The target was a DUF4258 domain-containing protein from Acetobacteraceae.

Target sequence: MPHDAERRRLQNAITQGARIVWTAHAKERSQERHISKLIAERVLRRGNIDQIEAPLNGDEAWRVVGTDNDGRRIGVVVTLKDDVCIIRIITVMALR

Starting nanobody, numbered sequentially rather than by an antibody scheme: QVQLQESGGGLVQAGGSLRLSCAASGRTSSTAAMGWFRQAPGKEREFVATVWVLDPDPVYADFVKGRFTLSRDNAKNMVYLQMNSLKPEDTAVYYCGASSSWGDPRDVSNFAYWGQGTQVTVSS

Folding the sequences together gives this model.
């Protein structure tokens, strides 16, 4: 599958108890899109990575995709530091 | 590292429409967000509409109220602003901006790359 190495790195961080932190922007998108914190975090645990971007002055960001209980496709974008102790959720979205 | 070029501004009567375009060139893969800000005389540059490369749903300023639509053509490295139901208070220089970090896409201070601006004038 695409991005298997990044998927394993995310899985390892979660297994090691990495702290999940939400940005203010991600909290706003969660409210606007009606995507609960519990659903978003489940997508991180169970989803696949479909897109990766590495902007010049920002951390590499991974979009993880999964579904909610109603089958709605959900995207969750995270960054990891070189230290994998923190997973930062920077946005969430409903996918079509 | 990224060059932005706006077009599509002009003079229009209240209630009219304009479509702004922004062409991005250079290291476009190094940007996190792109979009539009505006500046009226004597005012600070203010957020209008922006979109992250990884989140296809744009964010809009409250004053937009559904009148403007931001869209993106990744194949052409283009970002557009469709402006409908224009009002005289929309008169401003509109700037295309790009960010290189995942900071708040509503915050002008997170945008490091700017075009030259395009004037939009809405007559009453």
């Amino acid at each position: 599958m695409p991005h298997d190495a990044e998927r394993r790195r995310l899985q390892n961080a979660i297994t090691q108890g990495a702290r999940i932190v939400w940005t203010a922007h991600a909290k706003e998108r969660s409210q606007e899109r009606h995507i609960s914190k519990l659903i978003a975090e489940r997508v991180l645990r169970r989803g696949n990575i479909d897109q990766i971007e590495a902007p010049l002055n920002g951390d590499e960001a991974w979009r993880v995709v999964g579904t909610d209980n109603d089958g709605r496709r959900i995207g969750v974008v995270v960054t990891l530091k070189d230290d994998v102790c923190i997973i930062r959720i920077i946005t969430v979205m409903a996918l079509r | 590292q990224v060059q932005l070029q706006e077009s599509g501004g002009g003079l229009v009567q209240a209630g009219g429409s304009l479509r702004l375009s922004c062409a991005a060139s250079g290291r476009t893969s190094s940007t996190a967000a792109m979009g539009w800000f505006r500046q009226a005389p004597g005012k600070e540059r203010e957020f209008v509409a922006t979109v992250w490369v990884l989140d296809p749903d744009p964010v809009y300023a409250d004053f937009v109220k559904g009148r403007f639509t931001l869209s993106r053509d990744n194949a052409k490295n283009m970002v557009y602003l469709q402006m409908n139901s224009l009002k005289p208070e929309d008169t401003a220089v509109y700037y295309c901006g790009a960010s290189s970090s995942w900071g708040d896409p509503r915050d002008v201070s997170n945008f490091a790359y700017w075009g030259q601006g395009t004037q939009v004038t809405v007559s009453s």

All structures and binding effects described here were predicted by computation, and none was measured.

Compared with the starting design, the variant V53I/L54P was predicted to bind far worse. Both changes lay in the binder's CDR2 loop. I53 still rested against target E53, but proline at 54 lost the leucine's contacts with target Q51 and A61. Its shorter reach and constrained backbone made proline the likelier cause, although the changes were not tested separately. Neither was kept.

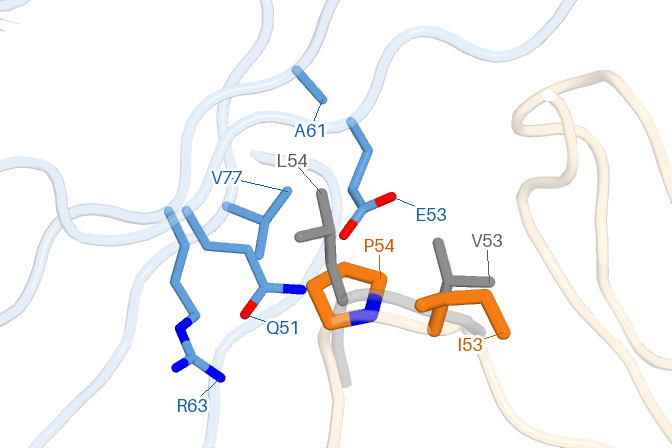
V53I/L54P is shown with target Q51, E53, A61, R63 and V77, with old side chains in gray, new ones in orange and target residues in blue. These views use one predicted model apiece and draw its polar contacts as dashes; the text counts only contacts that most of the models share.

When W102V was examined, predicted binding was greatly diminished. This CDR3 tryptophan had lain against target E53, P55, A61 and I90 and hydrogen-bonded to the backbone of target D59. Valine reached target T79 but lost E53 and the hydrogen bond, and contacts made by binder A32, W52 and S100 also disappeared. A small hydrophobic group apparently could not replace the broad indole ring.

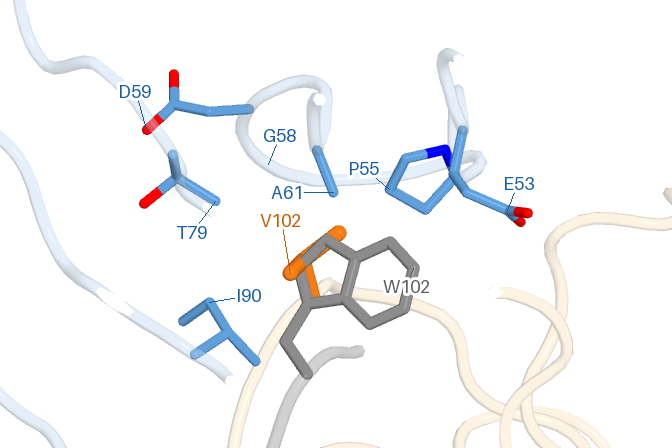
W102V is shown with target E53, P55, D59, A61, T79 and I90.

S101T left predicted binding about where it was. In CDR3, serine had only grazed target N57 and G58, whereas threonine, with its extra methyl group, settled against N57. The closer contact brought no evident benefit, and the starting design was retained.

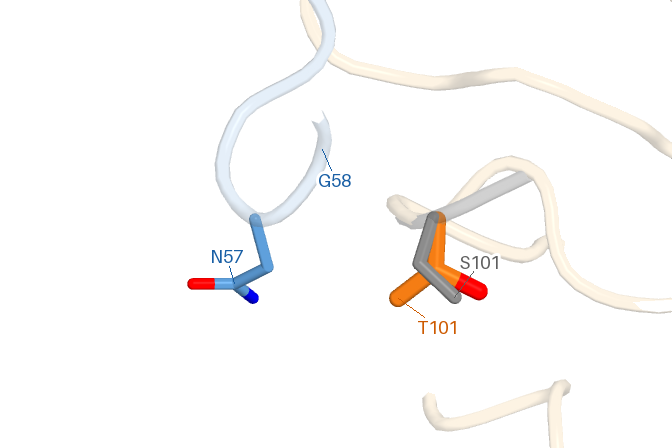
S101T is shown beside target N57 and G58.

As a variant of the starting design, L54I/W102E was predicted to be a far weaker binder. It could not be placed reliably on the target, so its contacts were unknown. The changes altered both binder residues that met target E53 and A61, and a glutamate near E53 might have been repelled, but the loss could not be assigned to either change alone.

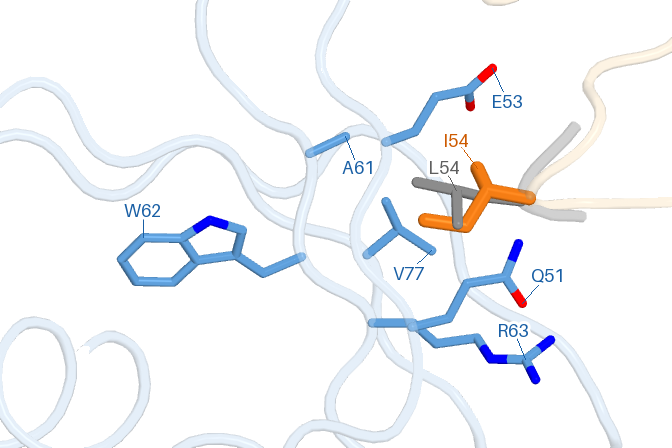
L54I is shown with target Q51, E53, A61, R63 and V77.

Relative to the starting design, D55Y was far worse in computed binding. The CDR2 aspartate had formed a salt bridge with target R29 and a hydrogen bond with target T91, while also touching M93. No dependable model of the new complex emerged. A bulky, neutral ring was presumably a poor substitute for a compact acid at this site.

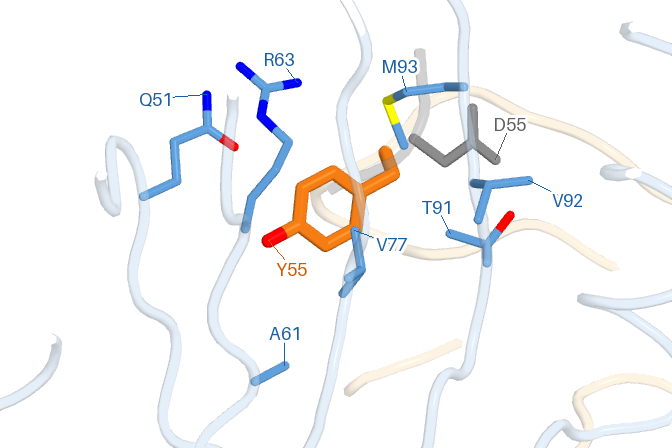
D55Y is shown with target residues including V77, T91, V92 and M93.

The CDR3 change Y113Q was examined, and predicted binding was essentially unaffected. Tyrosine had made only a glancing contact with target L56. Glutamine found no lasting partner, while binder S100 came to touch L56. Position 113 therefore seemed peripheral, and the change was not kept.

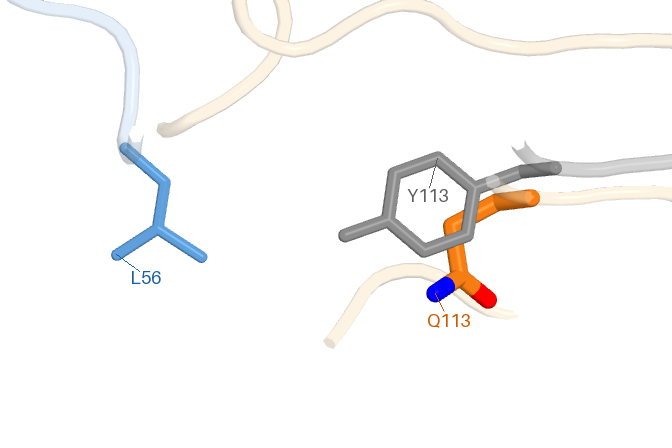
Y113Q is shown with target L56.

S29L/D55V pushed predicted binding sharply downward. Position 29 in CDR1 had little contact to lose. Valine at 55 still touched target M93 but could form neither the salt bridge with R29 nor the hydrogen bond with T91, and binder D57 lost its hold on target R29 and R33. Together with D55Y, this suggested that the aspartate helped organize this part of CDR2, although a cost from S29L was not excluded.

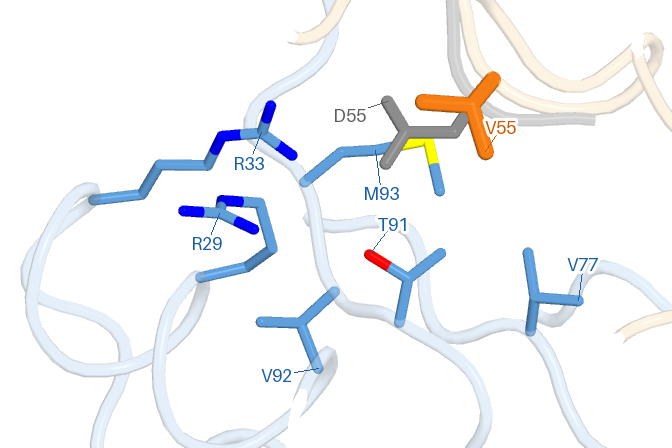
D55V is shown with target R29, R33, T91 and M93.

The S30Y variant was predicted to be about as effective a binder as the starting design, which stayed in place. Both residues at this CDR1 position touched target L56 and shared a backbone-to-backbone hydrogen bond with it. Such a bond needs no particular side chain, which probably explained why the much larger tyrosine was tolerated.

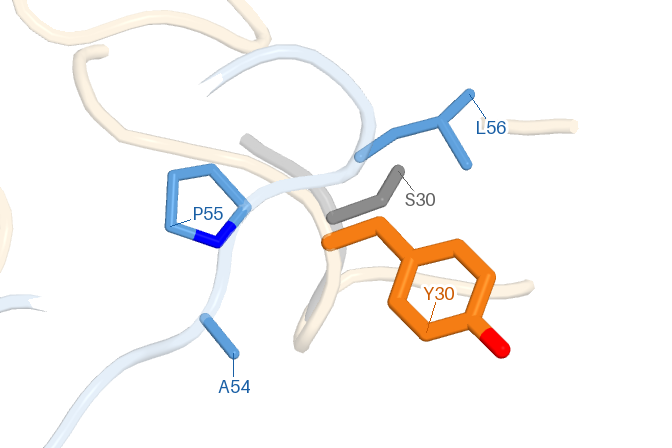
S30Y is shown beside target A54, P55 and L56.

Against the starting design, V59F/R106Q was predicted to bind worse. Phenylalanine in CDR2 made fuller contact with target H25 and R29 than valine had. In CDR3, however, glutamine gave up the arginine's hydrogen bond to target H25 and its salt bridges with E28 and E32. Either the lost charge pairing or the added bulk could have been responsible.

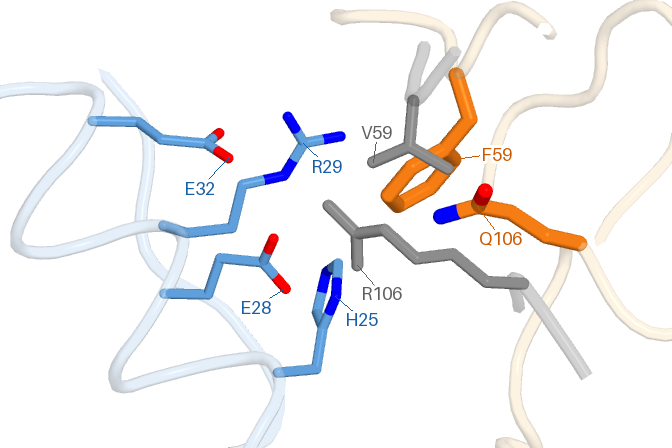
V59F/R106Q is shown with target H25, E28, R29 and E32.

When D57Y/S101H was examined, predicted binding was enhanced. In CDR2, D57 had formed a salt bridge with target R33 and used its backbone to bond to R29. Tyrosine instead lay against target R33, M93 and A94, hydrogen-bonding to the backbone of A94 and, through its own backbone, to R33. Binder H101 met target N57, and binder P56 reached target L95.

The wider contact surface seemed to outweigh some electrostatic costs, for target R29 also lost its salt bridge with binder D55 and now lay near the similarly charged binder R106. This comparison could not divide the credit between the changes. Both were carried forward in the best design so far.

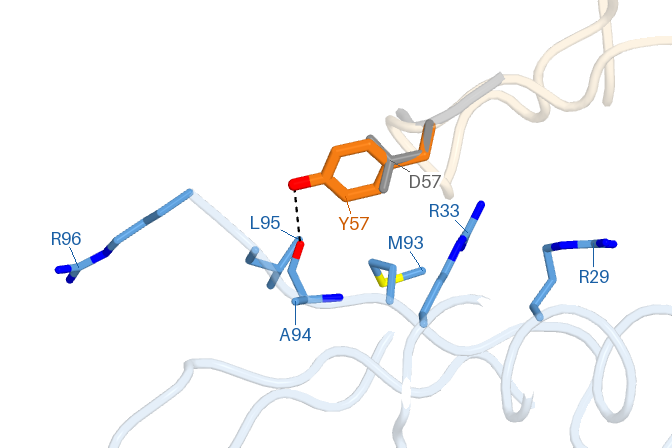
D57Y is shown with target R29, R33, M93, A94 and L95.

S30L/L54K drove predicted binding far below that of the best design so far. The model gave no reliable arrangement of the complex. Since position 30 had already accepted tyrosine, suspicion fell mainly on the lysine, which would have brought a charge to a site lined partly by the nonpolar target residues A61 and V77 and close to R63.

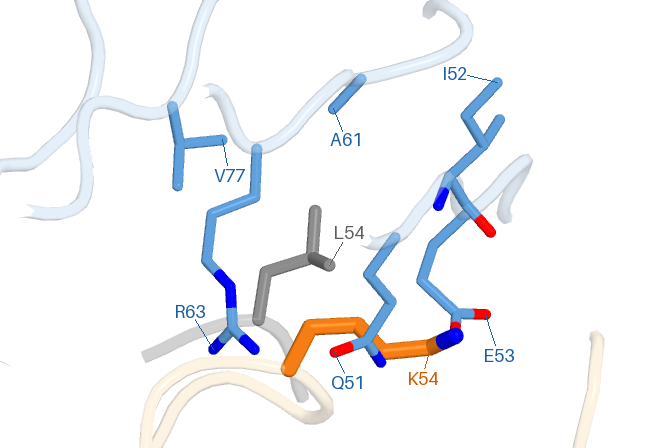
L54K, superimposed on the earlier design's pose, is shown with target Q51, E53, A61, R63 and V77.

As a variant of the best design so far, S100G/R106S was expected to bind about equally well, and it was not adopted. Glycine in CDR3 preserved the backbone hydrogen bonds to target N57 and G58 while shedding the serine's other contacts with N57. S106 lost the salt bridge to target E28 but also removed a positive charge near target R29. These effects may have cancelled, and in this setting neither original side chain appeared essential.

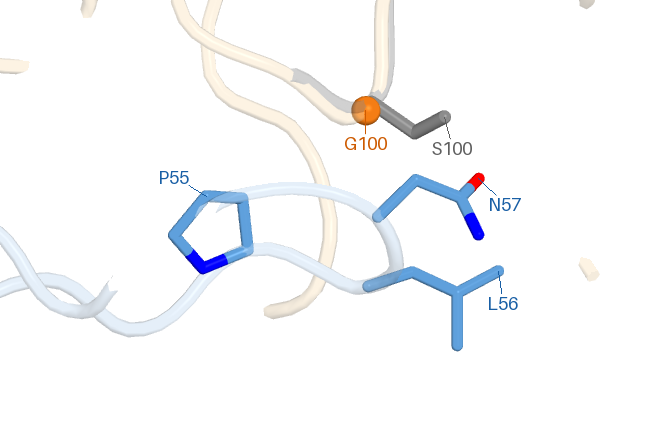
S100G is shown beside target P55, L56 and N57.

Compared with the best design so far, D55S/Y57M was far worse in predicted binding. D55, by now paired with target R33, gave way to a serine that lacked both this salt bridge and the hydrogen bond to target T91. Methionine preserved most of the contacts of Y57, but not its hydrogen bond to target A94. The polar interactions thus seemed to matter, although their separate contributions were unresolved.

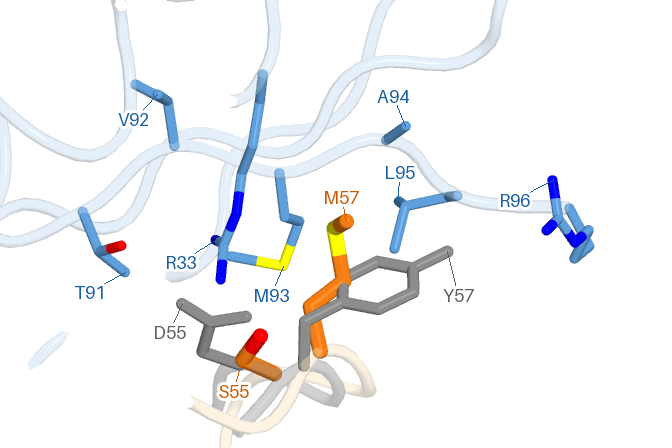
D55S/Y57M is shown with target R33, T91, M93 and A94.

L54S was examined on its own, and it greatly diminished predicted binding. Leucine had spanned target Q51, E53, A61 and V77, a surface that a small polar serine would be unlikely to cover, although no trustworthy bound structure was obtained to confirm this. The single change supported the inference that losing L54 had also harmed the earlier variants carrying proline, isoleucine or lysine there.

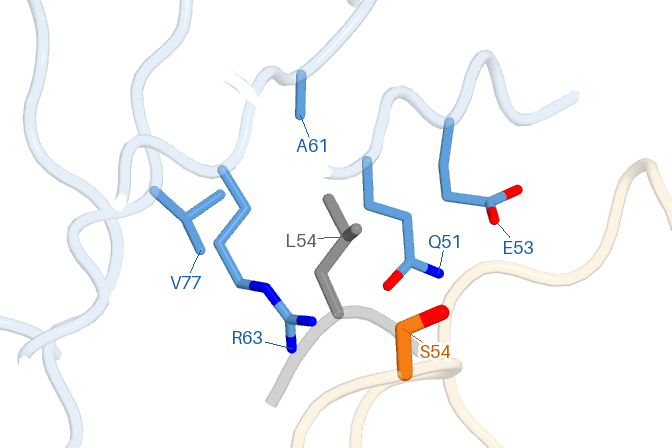
L54S, superimposed on the earlier design's pose, is shown with target Q51, E53, A61, R63 and V77.

W102M moved computed binding downward. Methionine maintained contact with target A61 and I90 but not with E53, P55 or G58, and the hydrogen bond to target D59 disappeared. As with valine at this position, binder S100 also lost its backbone bond to target G58. Tryptophan therefore appeared both to fill its own site and to support the neighboring backbone pairing, and it was retained.

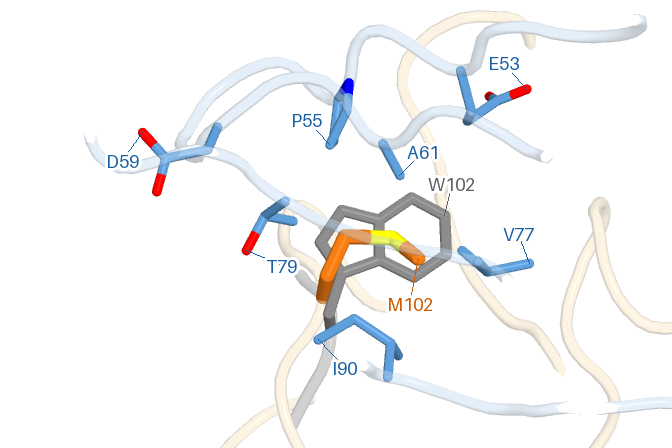
W102M is shown with target E53, P55, D59, A61 and I90.

The H101F variant was predicted to be roughly as good a binder as the best design so far. Histidine had rested against target N57, whereas phenylalanine only skimmed P55, N57 and G58, and binder V59 lost contact with target R29. Like S101T, the result suggested that position 101 was permissive. Histidine stayed.

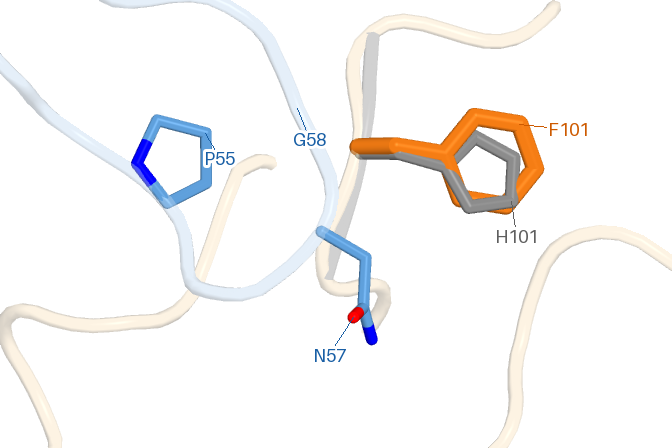
H101F is shown beside target P55, N57 and G58.

Relative to the best design so far, W52Y was predicted to bind far better, and it was carried forward. Tyrosine at this CDR2 position touched the same target residues as tryptophan, namely H25, I90 and T91, while binder V59 gained contact with H25. The smaller ring may have allowed a closer fit against the target helix bearing H25, but the contacts alone did not explain so large a gain.

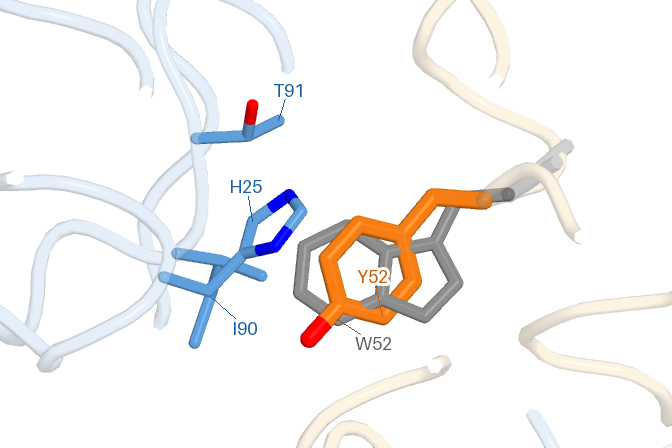
W52Y is shown with target H25, I90 and T91.

When S29T was examined in this new background, modelled binding was essentially unchanged. Serine and threonine alike made only marginal contact with target E53 and A54, so an added methyl group at this edge of CDR1 probably had little to act on. The change was set aside.

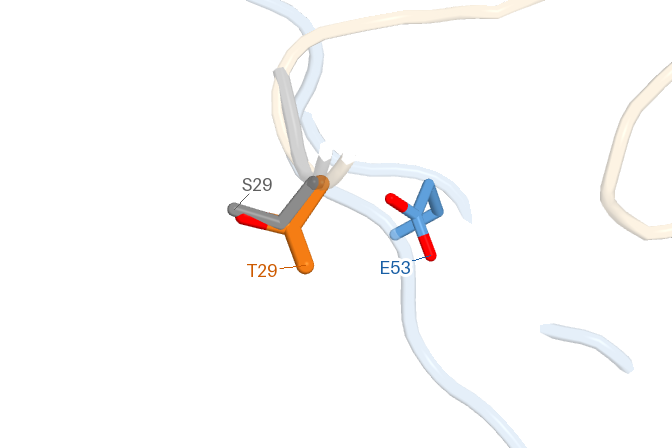
S29T is shown with target E53.

Y57D lowered predicted binding and was not kept. Restoring the aspartate recovered its salt bridge with target R33, and binder D55 switched from R33 back to target R29. However, position 57 lost target M93 and the hydrogen bond to A94, while binder P56 and V59 parted from target L95 and H25, respectively. Because H101 remained, this reversal isolated a benefit of tyrosine, whose broader contacts were apparently worth more than the extra charge pair.

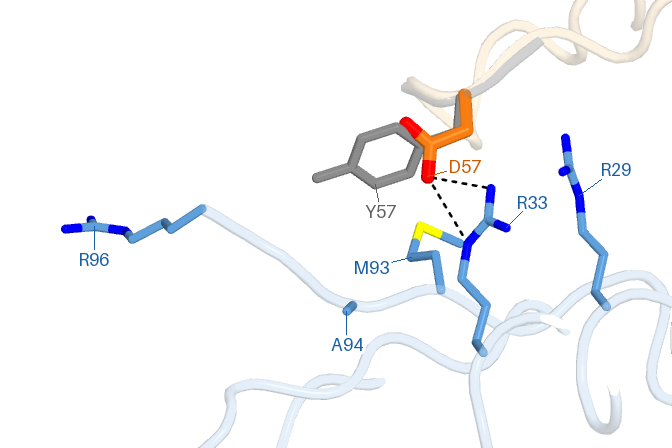
Y57D is shown with target R29, R33, M93, A94 and R96.

The best design overall carried W52Y/D57Y/S101H. It was predicted to bind far better than the starting nanobody, and its interface was modelled with confidence.

Final sequence: QVQLQESGGGLVQAGGSLRLSCAASGRTSSTAAMGWFRQAPGKEREFVATVYVLDPYPVYADFVKGRFTLSRDNAKNMVYLQMNSLKPEDTAVYYCGASSHWGDPRDVSNFAYWGQGTQVTVSS

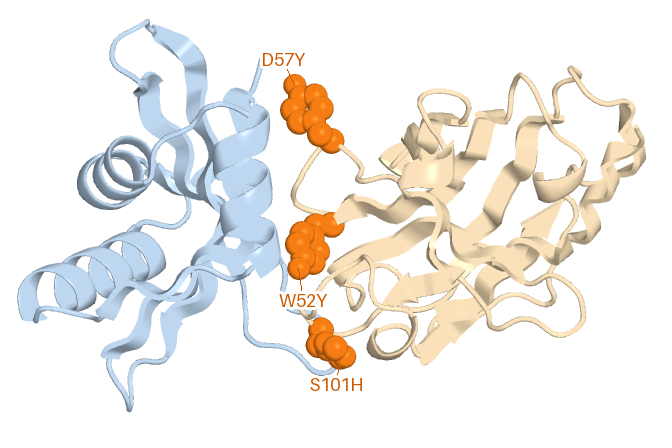
The whole final complex is shown with the target in pale blue, the binder in pale orange and the side chains that differ from the start as orange spheres.

Taken together, the predictions favored an interface carried by CDR2 and by W102 in CDR3. At binder position 52, tyrosine was preferred to tryptophan against target H25, I90 and T91. Position 54 called for leucine, a hydrophobic side chain able to span target Q51, E53, A61 and V77. Position 55 called for aspartate, a small acid that could hydrogen-bond to target T91 while pairing with a nearby target arginine. At positions 57 and 102, the favored residues combined an aromatic surface with a hydrogen bond to the target backbone, tyrosine reaching A94 and tryptophan reaching D59.

The predictions were more lenient at binder positions 30 and 100, which bonded to the target's L56 to G58 loop through their backbones, and at the lightly engaged positions 29, 101 and 113. The value of binder R106 remained uncertain, since it came to lie near both an acidic and a basic target residue. The changes to avoid, on this computed evidence, were replacing L54, particularly with a small polar residue, removing the acid at 55, returning Y57 to aspartate, and exchanging W102 for a smaller, nonaromatic side chain.